# Fitting a nanobody to an Aha1-like domain

Our target is a Bacteroidota protein with an Activator of Hsp90 ATPase homologue 1/2-like C-terminal domain: MSEGKYVKQSYQFNASVADVWDALINPEKTRQYMFGCDPVTGWIPGEALDWVGAEDGITYVKGKLVQFDPPFIFSMTTYDPSAPIQDDYHVVGEYKLSHENGITTMEISQGDFSKVTNGDERFEEAKKSWKSAMEVFRKVVES

We start from this 112-residue nanobody: EVQLVESGGGLVQAGGSLRLSCVASGITFGLLKMAWYRQPPGNERDWVATIFFQSTYYADSVKGRFTVSRDNAKNTLYLQMNSLEPEDTATYYCWDALYRIWGQGTLVTVSS

Backbone model:
Amino acid sequence: MSEGKYVKQSYQFNASVADVWDALINPEKTRQYMFGCDPVTGWIPGEALDWVGAEDGITYVKGKLVQFDPPFIFSMTTYDPSAPIQDDYHVVGEYKLSHENGITTMEISQGDFSKVTNGDERFEEAKKSWKSAMEVFRKVVES
Amino acid sequence: EVQLVESGGGLVQAGGSLRLSCVASGITFGLLKMAWYRQPPGNERDWVATIFFQSTYYADSVKGRFTVSRDNAKNTLYLQMNSLEPEDTATYYCWDALYRIWGQGTLVTVSS
């Protein structure tokens, strides 16, 4: 059986769904854990969603908004516009929120890295980058 | 606690080369977006170069002369500076975008 290559991580926060959701979409929050970047988009599925450095104006990541179902689901395609080789397929990142017993759970999925150039290396890097970013994200939402 | 420490600055004649290092300590998961800035005497801090995952970006004034690179096994960011000009004289600072911290800076003086 063939299986794709997806980062899957789950995080729990002592915070409301609304607060966690705000941190996912609010540039003042995203700058803190998304490497200083703002999401630049009209928040309409199918349209562009770019990640732009707030201080330098550089577009670091481009993509499209795939699903936007506040405050529960946010997914987008992502790619590096400066990469020398551009794949036809772009990985999809997804946040899925739920709430139970006073805890907000965020399920993170990103893939399929088996369909992109240097997918194994990018998969391993993505796993580490999510862990690093989420350590900062926790401080943002729980403080 | 994450800390950044720059080194490798010094006095060099125009046309020369220097390699700056920025060693990070207290990190758990690696360095993903880092930058070099510089502050010429009496002036504002200017962006020099950024490394973001596998991509590099440069200010026009240094493009082709400077190279930013990273060794994640050593938690170290580098700036290779070639064909140095007196206008490159500045204190050079390392910046990490995730932890939002600066190093202490290292002075580079380029004499004519």

Let's look at the site. The target offers Phe35 in a loop, Ile58 and Tyr60 around a strand, a polar loop carrying Asp80 and Ser82, and a helical surface running from Glu125 to Val136. Numbering is sequential along each chain, with no antibody scheme.

Every structure and every effect on binding I describe is computed, not measured. Each design is built on the best so far, the parent, and compared with it.

## 1. T50V

We begin in CDR2 with T50V, which is predicted to improve binding. Both side chains lie against the target's Tyr60, but valine replaces a hydroxyl with a methyl, probably a better neighbor for an aromatic ring. The binder's Trp47 also gains contact with target Asp56. We keep Val50.

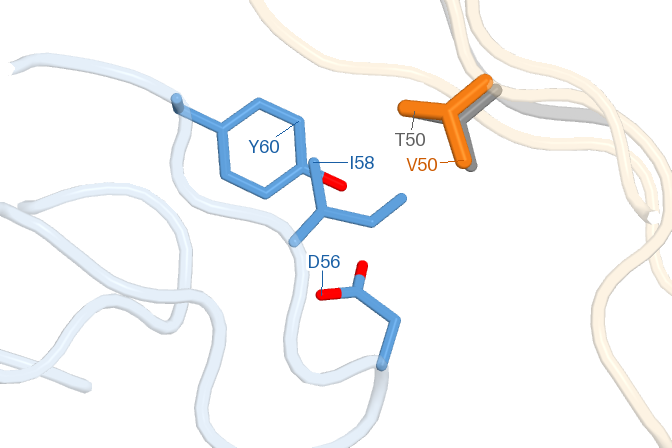
T50V beside target Asp56, Ile58 and Tyr60, with the old side chain gray, the new one orange and the target's residues blue. Here and below, any dashes link polar atoms that lie close in one sampled model; a bond that most other predictions lack is treated as absent in the text.

## 2. F52V

With F52V, also in CDR2, the nanobody is far less likely to bind, by the model. The parent's Phe52 touches the target's Phe35 and Tyr60, whereas the valine design cannot be placed reliably. Valine is presumably too short to bridge those rings, and Phe52 stays.

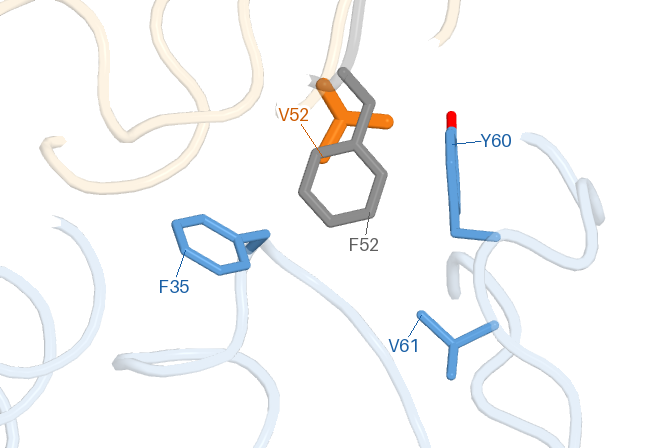
F52V near target Phe35, Tyr60 and Val61.

## 3. L32Y

Over in CDR1, L32Y is computed to be favorable. Tyrosine meets the target's Phe35 and Ser129 just as leucine does, and the binder's Phe53 replaces Phe52 against Phe35. A broad ring may fill this space between loop and helix better. Tyr32 is carried forward.

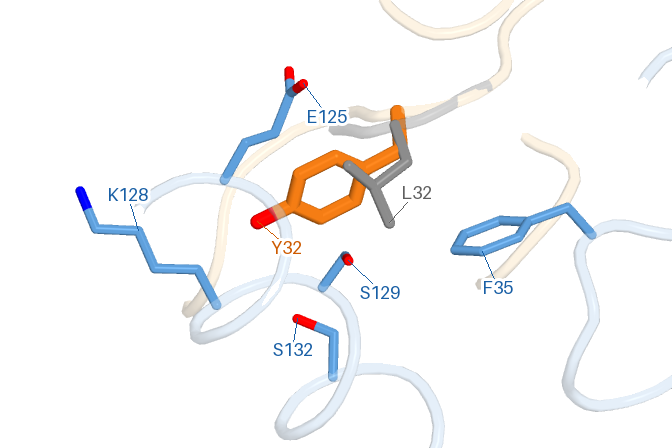
L32Y with target Phe35, Lys128, Ser129 and Ser132.

## 4. K33W and L98I

Together, K33W in CDR1 and L98I in CDR3 are predicted to be very harmful. In the parent, Lys33 hydrogen-bonds to the backbone of target Phe35, while Leu98 nestles among the target's Tyr33, Phe35, Ser132 and Val136. Afterward, no convincing complex emerges. Either tryptophan's bulk or isoleucine's different branching could be responsible, and we keep neither.

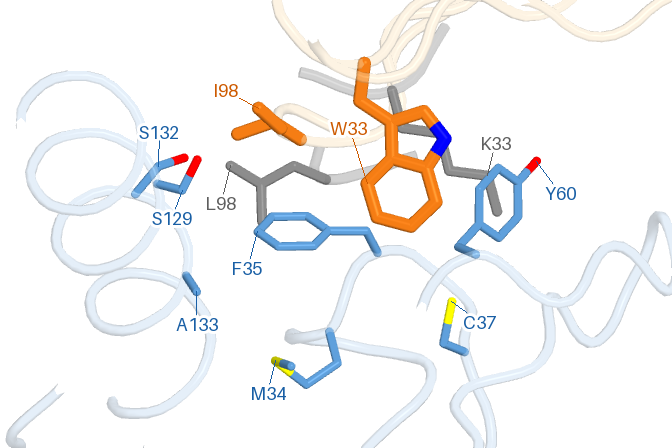
K33W and L98I amid target Phe35, Cys37, Tyr60 and Ser132.

## 5. Y57F and A97Y

Combine Y57F in CDR2 with A97Y in CDR3, and the design is predicted to bind more tightly. Phe57 still rests against the target's Ile58, Tyr60 and Ser82, giving up the hydrogen bond to that serine. Tyr97 offers target Phe35 a ring where alanine offered a methyl, and the binder's Leu98 now reaches target Ala133. Better nonpolar burial is plausible, but we cannot apportion the credit. Both substitutions join the parent.

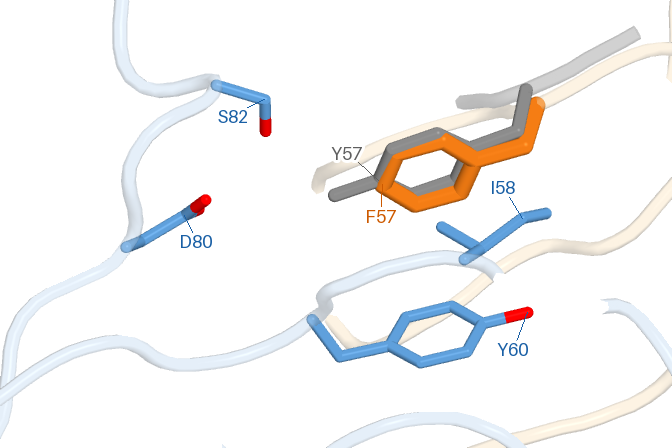
Y57F next to target Ile58, Tyr60, Asp80 and Ser82.

## 6. S55R

The CDR2 substitution S55R leaves predicted binding about the same. Serine hydrogen-bonds to the target's Asp80 and Ser82; arginine instead makes a salt bridge with Asp80 and a hydrogen bond to the backbone of target Tyr60. These gains may simply offset what is lost, so Ser55 remains.

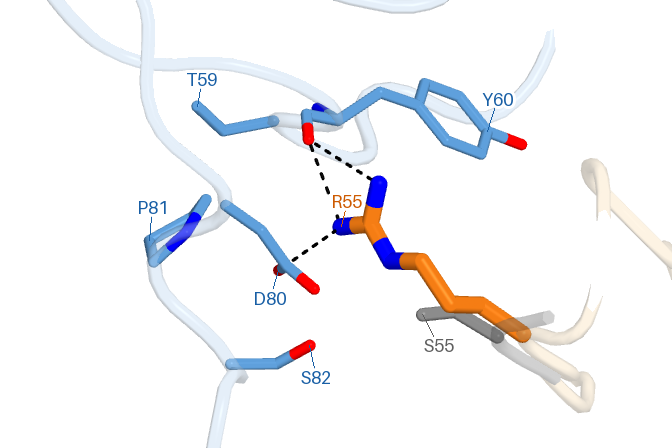
S55R alongside target Tyr60, Asp80 and Ser82.

## 7. S55A

At the same position, S55A is predicted to be harmless, with no real gain. Alanine loses serine's hydrogen bonds and only grazes the target's Asp80 and Ser82. Perhaps those bonds are worth little because water serves as well. The parent is unchanged.

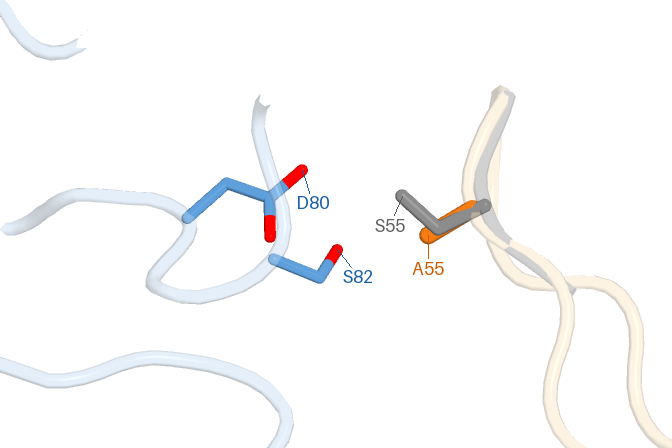
S55A facing target Asp80 and Ser82.

## 8. F53N

Now take F53N in CDR2, which is predicted to impair binding severely. Phe53 spans the target's Phe35, Glu125 and Ser129, and with asparagine the model finds no dependable arrangement. A small polar amide probably cannot replace the ring's surface. We retain Phe53.

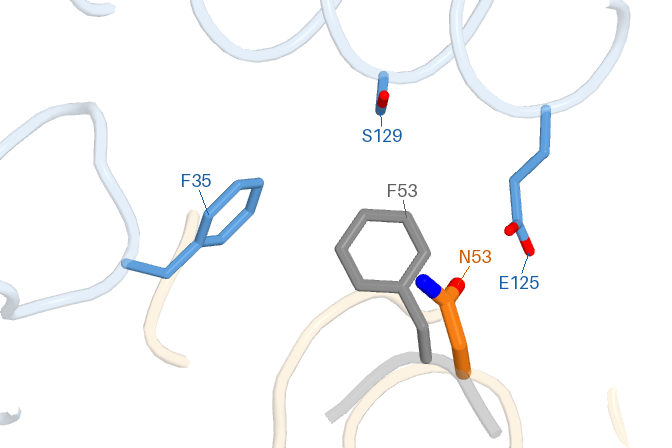
F53N, laid onto the parent's pose, with target Phe35, Glu125 and Ser129.

## 9. F29Y and Y32L

The CDR1 pair F29Y and Y32L is computed to be strongly unfavorable. The parent's Phe29 lies along the target's Ser132, Glu135 and Val136, and its Tyr32 meets target Phe35, Lys128 and Ser129. The new design has no trustworthy placement. Earlier designs dock with Leu32, which casts suspicion on Tyr29 without isolating it. Both substitutions are dropped.

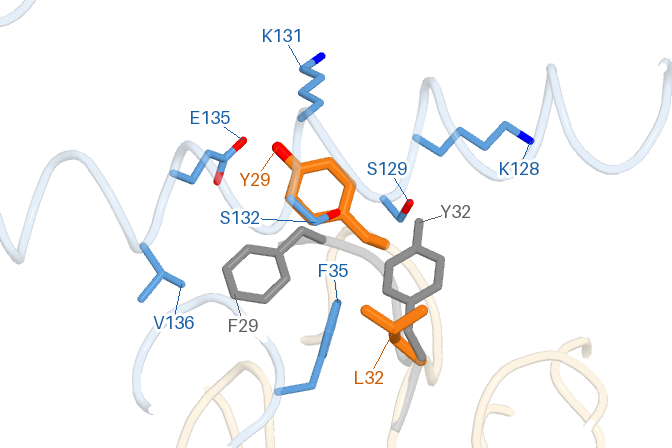
F29Y and Y32L, superimposed on the parent's pose, near target Phe35, Ser129, Glu135 and Val136.

## 10. F29L and Y97D

With F29L in CDR1 and Y97D in CDR3, the design is predicted to bind much more weakly. Leu29 loses phenylalanine's steady hold on the target helix. Asp97 still touches target Phe35, but sets a charge against a nonpolar ring. Either could be costly, and the parent stands.

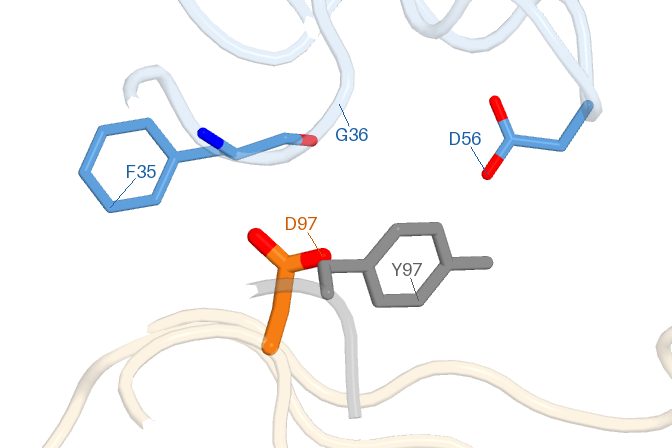
Y97D beside target Phe35, Gly36 and Asp56.

## 11. Y32M

On its own, Y32M in CDR1 makes the nanobody less likely to bind, by the model. Methionine keeps tyrosine's target partners, Phe35, Lys128 and Ser129, although the binder's Leu98 loses target Ala133. Tyrosine has now outdone both leucine and methionine, suggesting that a rigid ring suits this spot. Tyr32 stays.

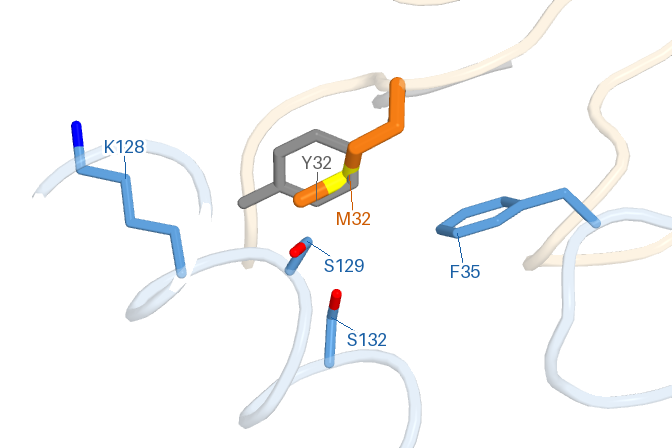
Y32M among target Phe35, Lys128, Ser129 and Ser132.

## 12. F57V

Back in CDR2, F57V is predicted to be very harmful. Phenylalanine covers the target's Ile58, Tyr60 and Ser82, while valine reaches only Ile58. Since tyrosine also covers that patch, the ring's reach seems to be what matters. We keep Phe57.

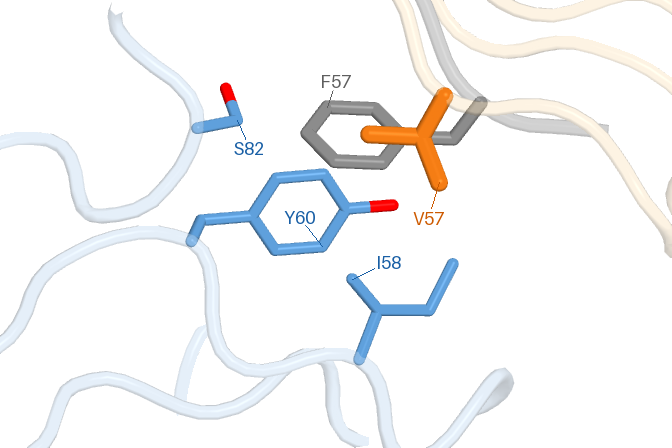
F57V with target Ile58, Tyr60 and Ser82.

## 13. G30H and L98T

Pairing G30H in CDR1 with L98T in CDR3 is predicted to impair binding greatly. Gly30 just brushes target Ser132, and histidine finds no lasting partner. Thr98 keeps only faint contact with target Phe35 and Val136, and the whole nanobody shifts. Losing leucine's nonpolar bulk is a plausible cause, but so is losing glycine's flexibility. Neither substitution is kept.

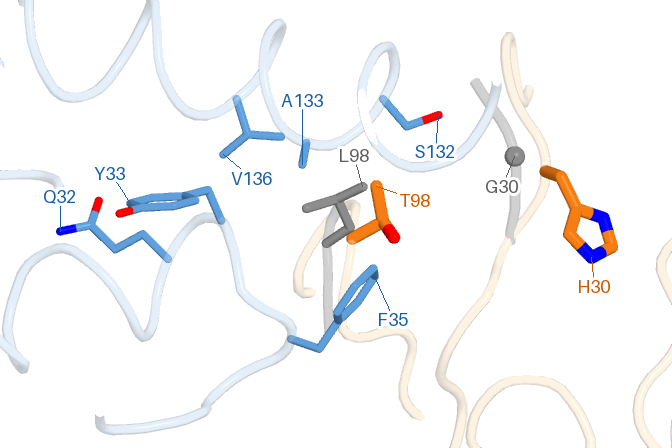
L98T and G30H around target Tyr33, Phe35, Ser132 and Val136.

## 14. F52W and Y97V

Next come F52W in CDR2 and Y97V in CDR3, jointly computed to be highly unfavorable. Trp52 touches the target's Phe35, Tyr60 and Val61 as Phe52 does, and Val97, like Tyr97, meets target Phe35. The contacts don't explain this result. We stay with the parent.

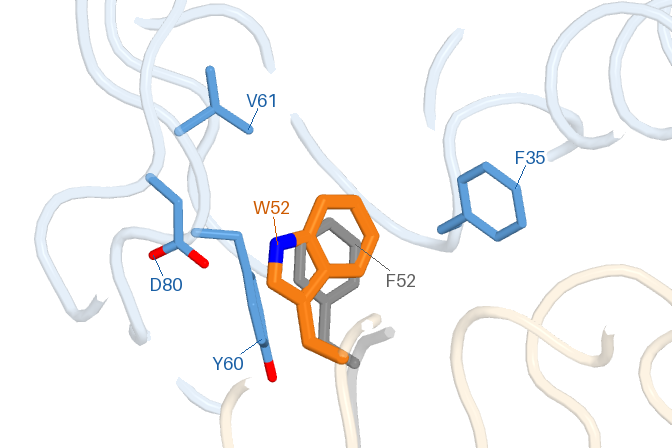
F52W near target Phe35, Tyr60, Val61 and Asp80.

## 15. Y32F and F52L

A design with Y32F in CDR1 and F52L in CDR2 is far less likely to bind, by the model. It docks differently: Phe32 keeps target Phe35 but trades the helix for Tyr60, and Leu52 leaves the aromatic patch for the target's Asp80, Ser82 and Ala83. That echoes the sensitivity of position 52, though Tyr32's hydroxyl may matter too. We discard both substitutions.

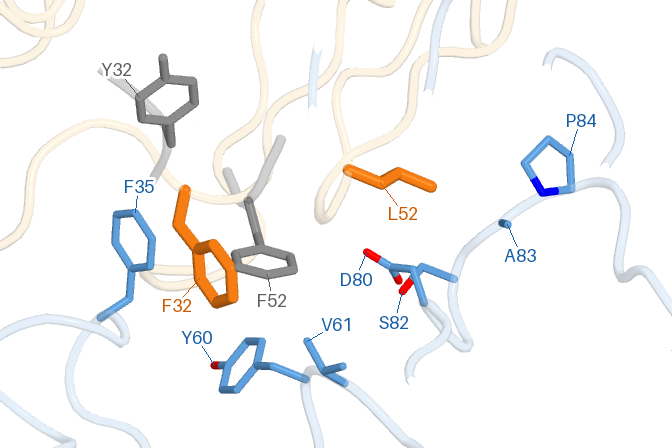
Y32F and F52L with target Phe35, Tyr60, Asp80, Ser82 and Ala83.

## 16. V50I and Y97F

With V50I in CDR2 and Y97F in CDR3, the nanobody is predicted to bind much more weakly. The two positions still touch target Tyr60 and Phe35, respectively, while the binder's Gln54 loses its hydrogen bond to target Glu125. Crowding at 50 or the missing hydroxyl at 97 might contribute, but the contacts leave the cause unclear. The parent stands.

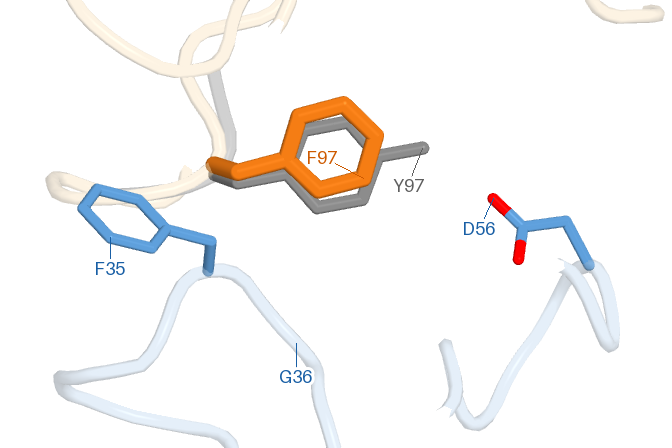
Y97F next to target Phe35, Gly36 and Asp56.

## What this target wants

The best overall is design 5, which carries L32Y, T50V, Y57F and A97Y and is predicted to bind far more tightly than our starting nanobody.

Here is its sequence: EVQLVESGGGLVQAGGSLRLSCVASGITFGLYKMAWYRQPPGNERDWVAVIFFQSTFYADSVKGRFTVSRDNAKNTLYLQMNSLEPEDTATYYCWDYLYRIWGQGTLVTVSS

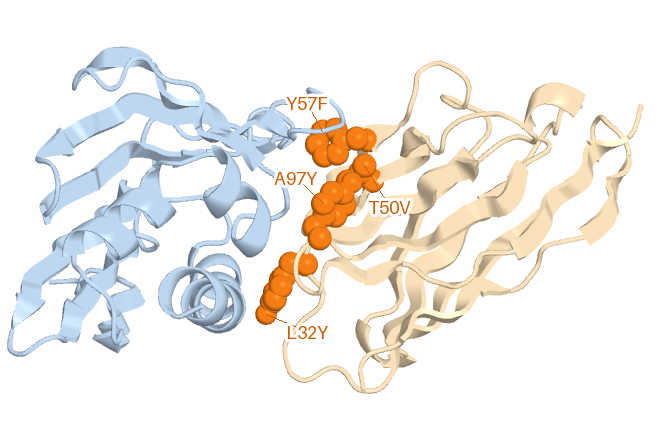
The final complex, with the target pale blue, the binder pale orange and the side chains that differ from the start as orange spheres.

So what should you take away? The predictions favor a binder that surrounds the target's Phe35 and Tyr60 with aromatic and nonpolar side chains. Single substitutions give the clearest evidence: tyrosine at binder position 32, valine over threonine at 50, and phenylalanine at 52, 53 and 57.

They also favor keeping the binder's Phe29 along the helix, Lys33 bonded to the target's backbone, and Tyr97 and Leu98 against target Phe35, although that evidence comes only from paired substitutions. Binder position 55 is permissive, with serine, arginine and alanine faring alike.

By these predictions, avoid replacing the central rings with small or flexible side chains, and don't assume that an extra salt bridge will help, or that a substitution is harmless just because it keeps the same neighbors.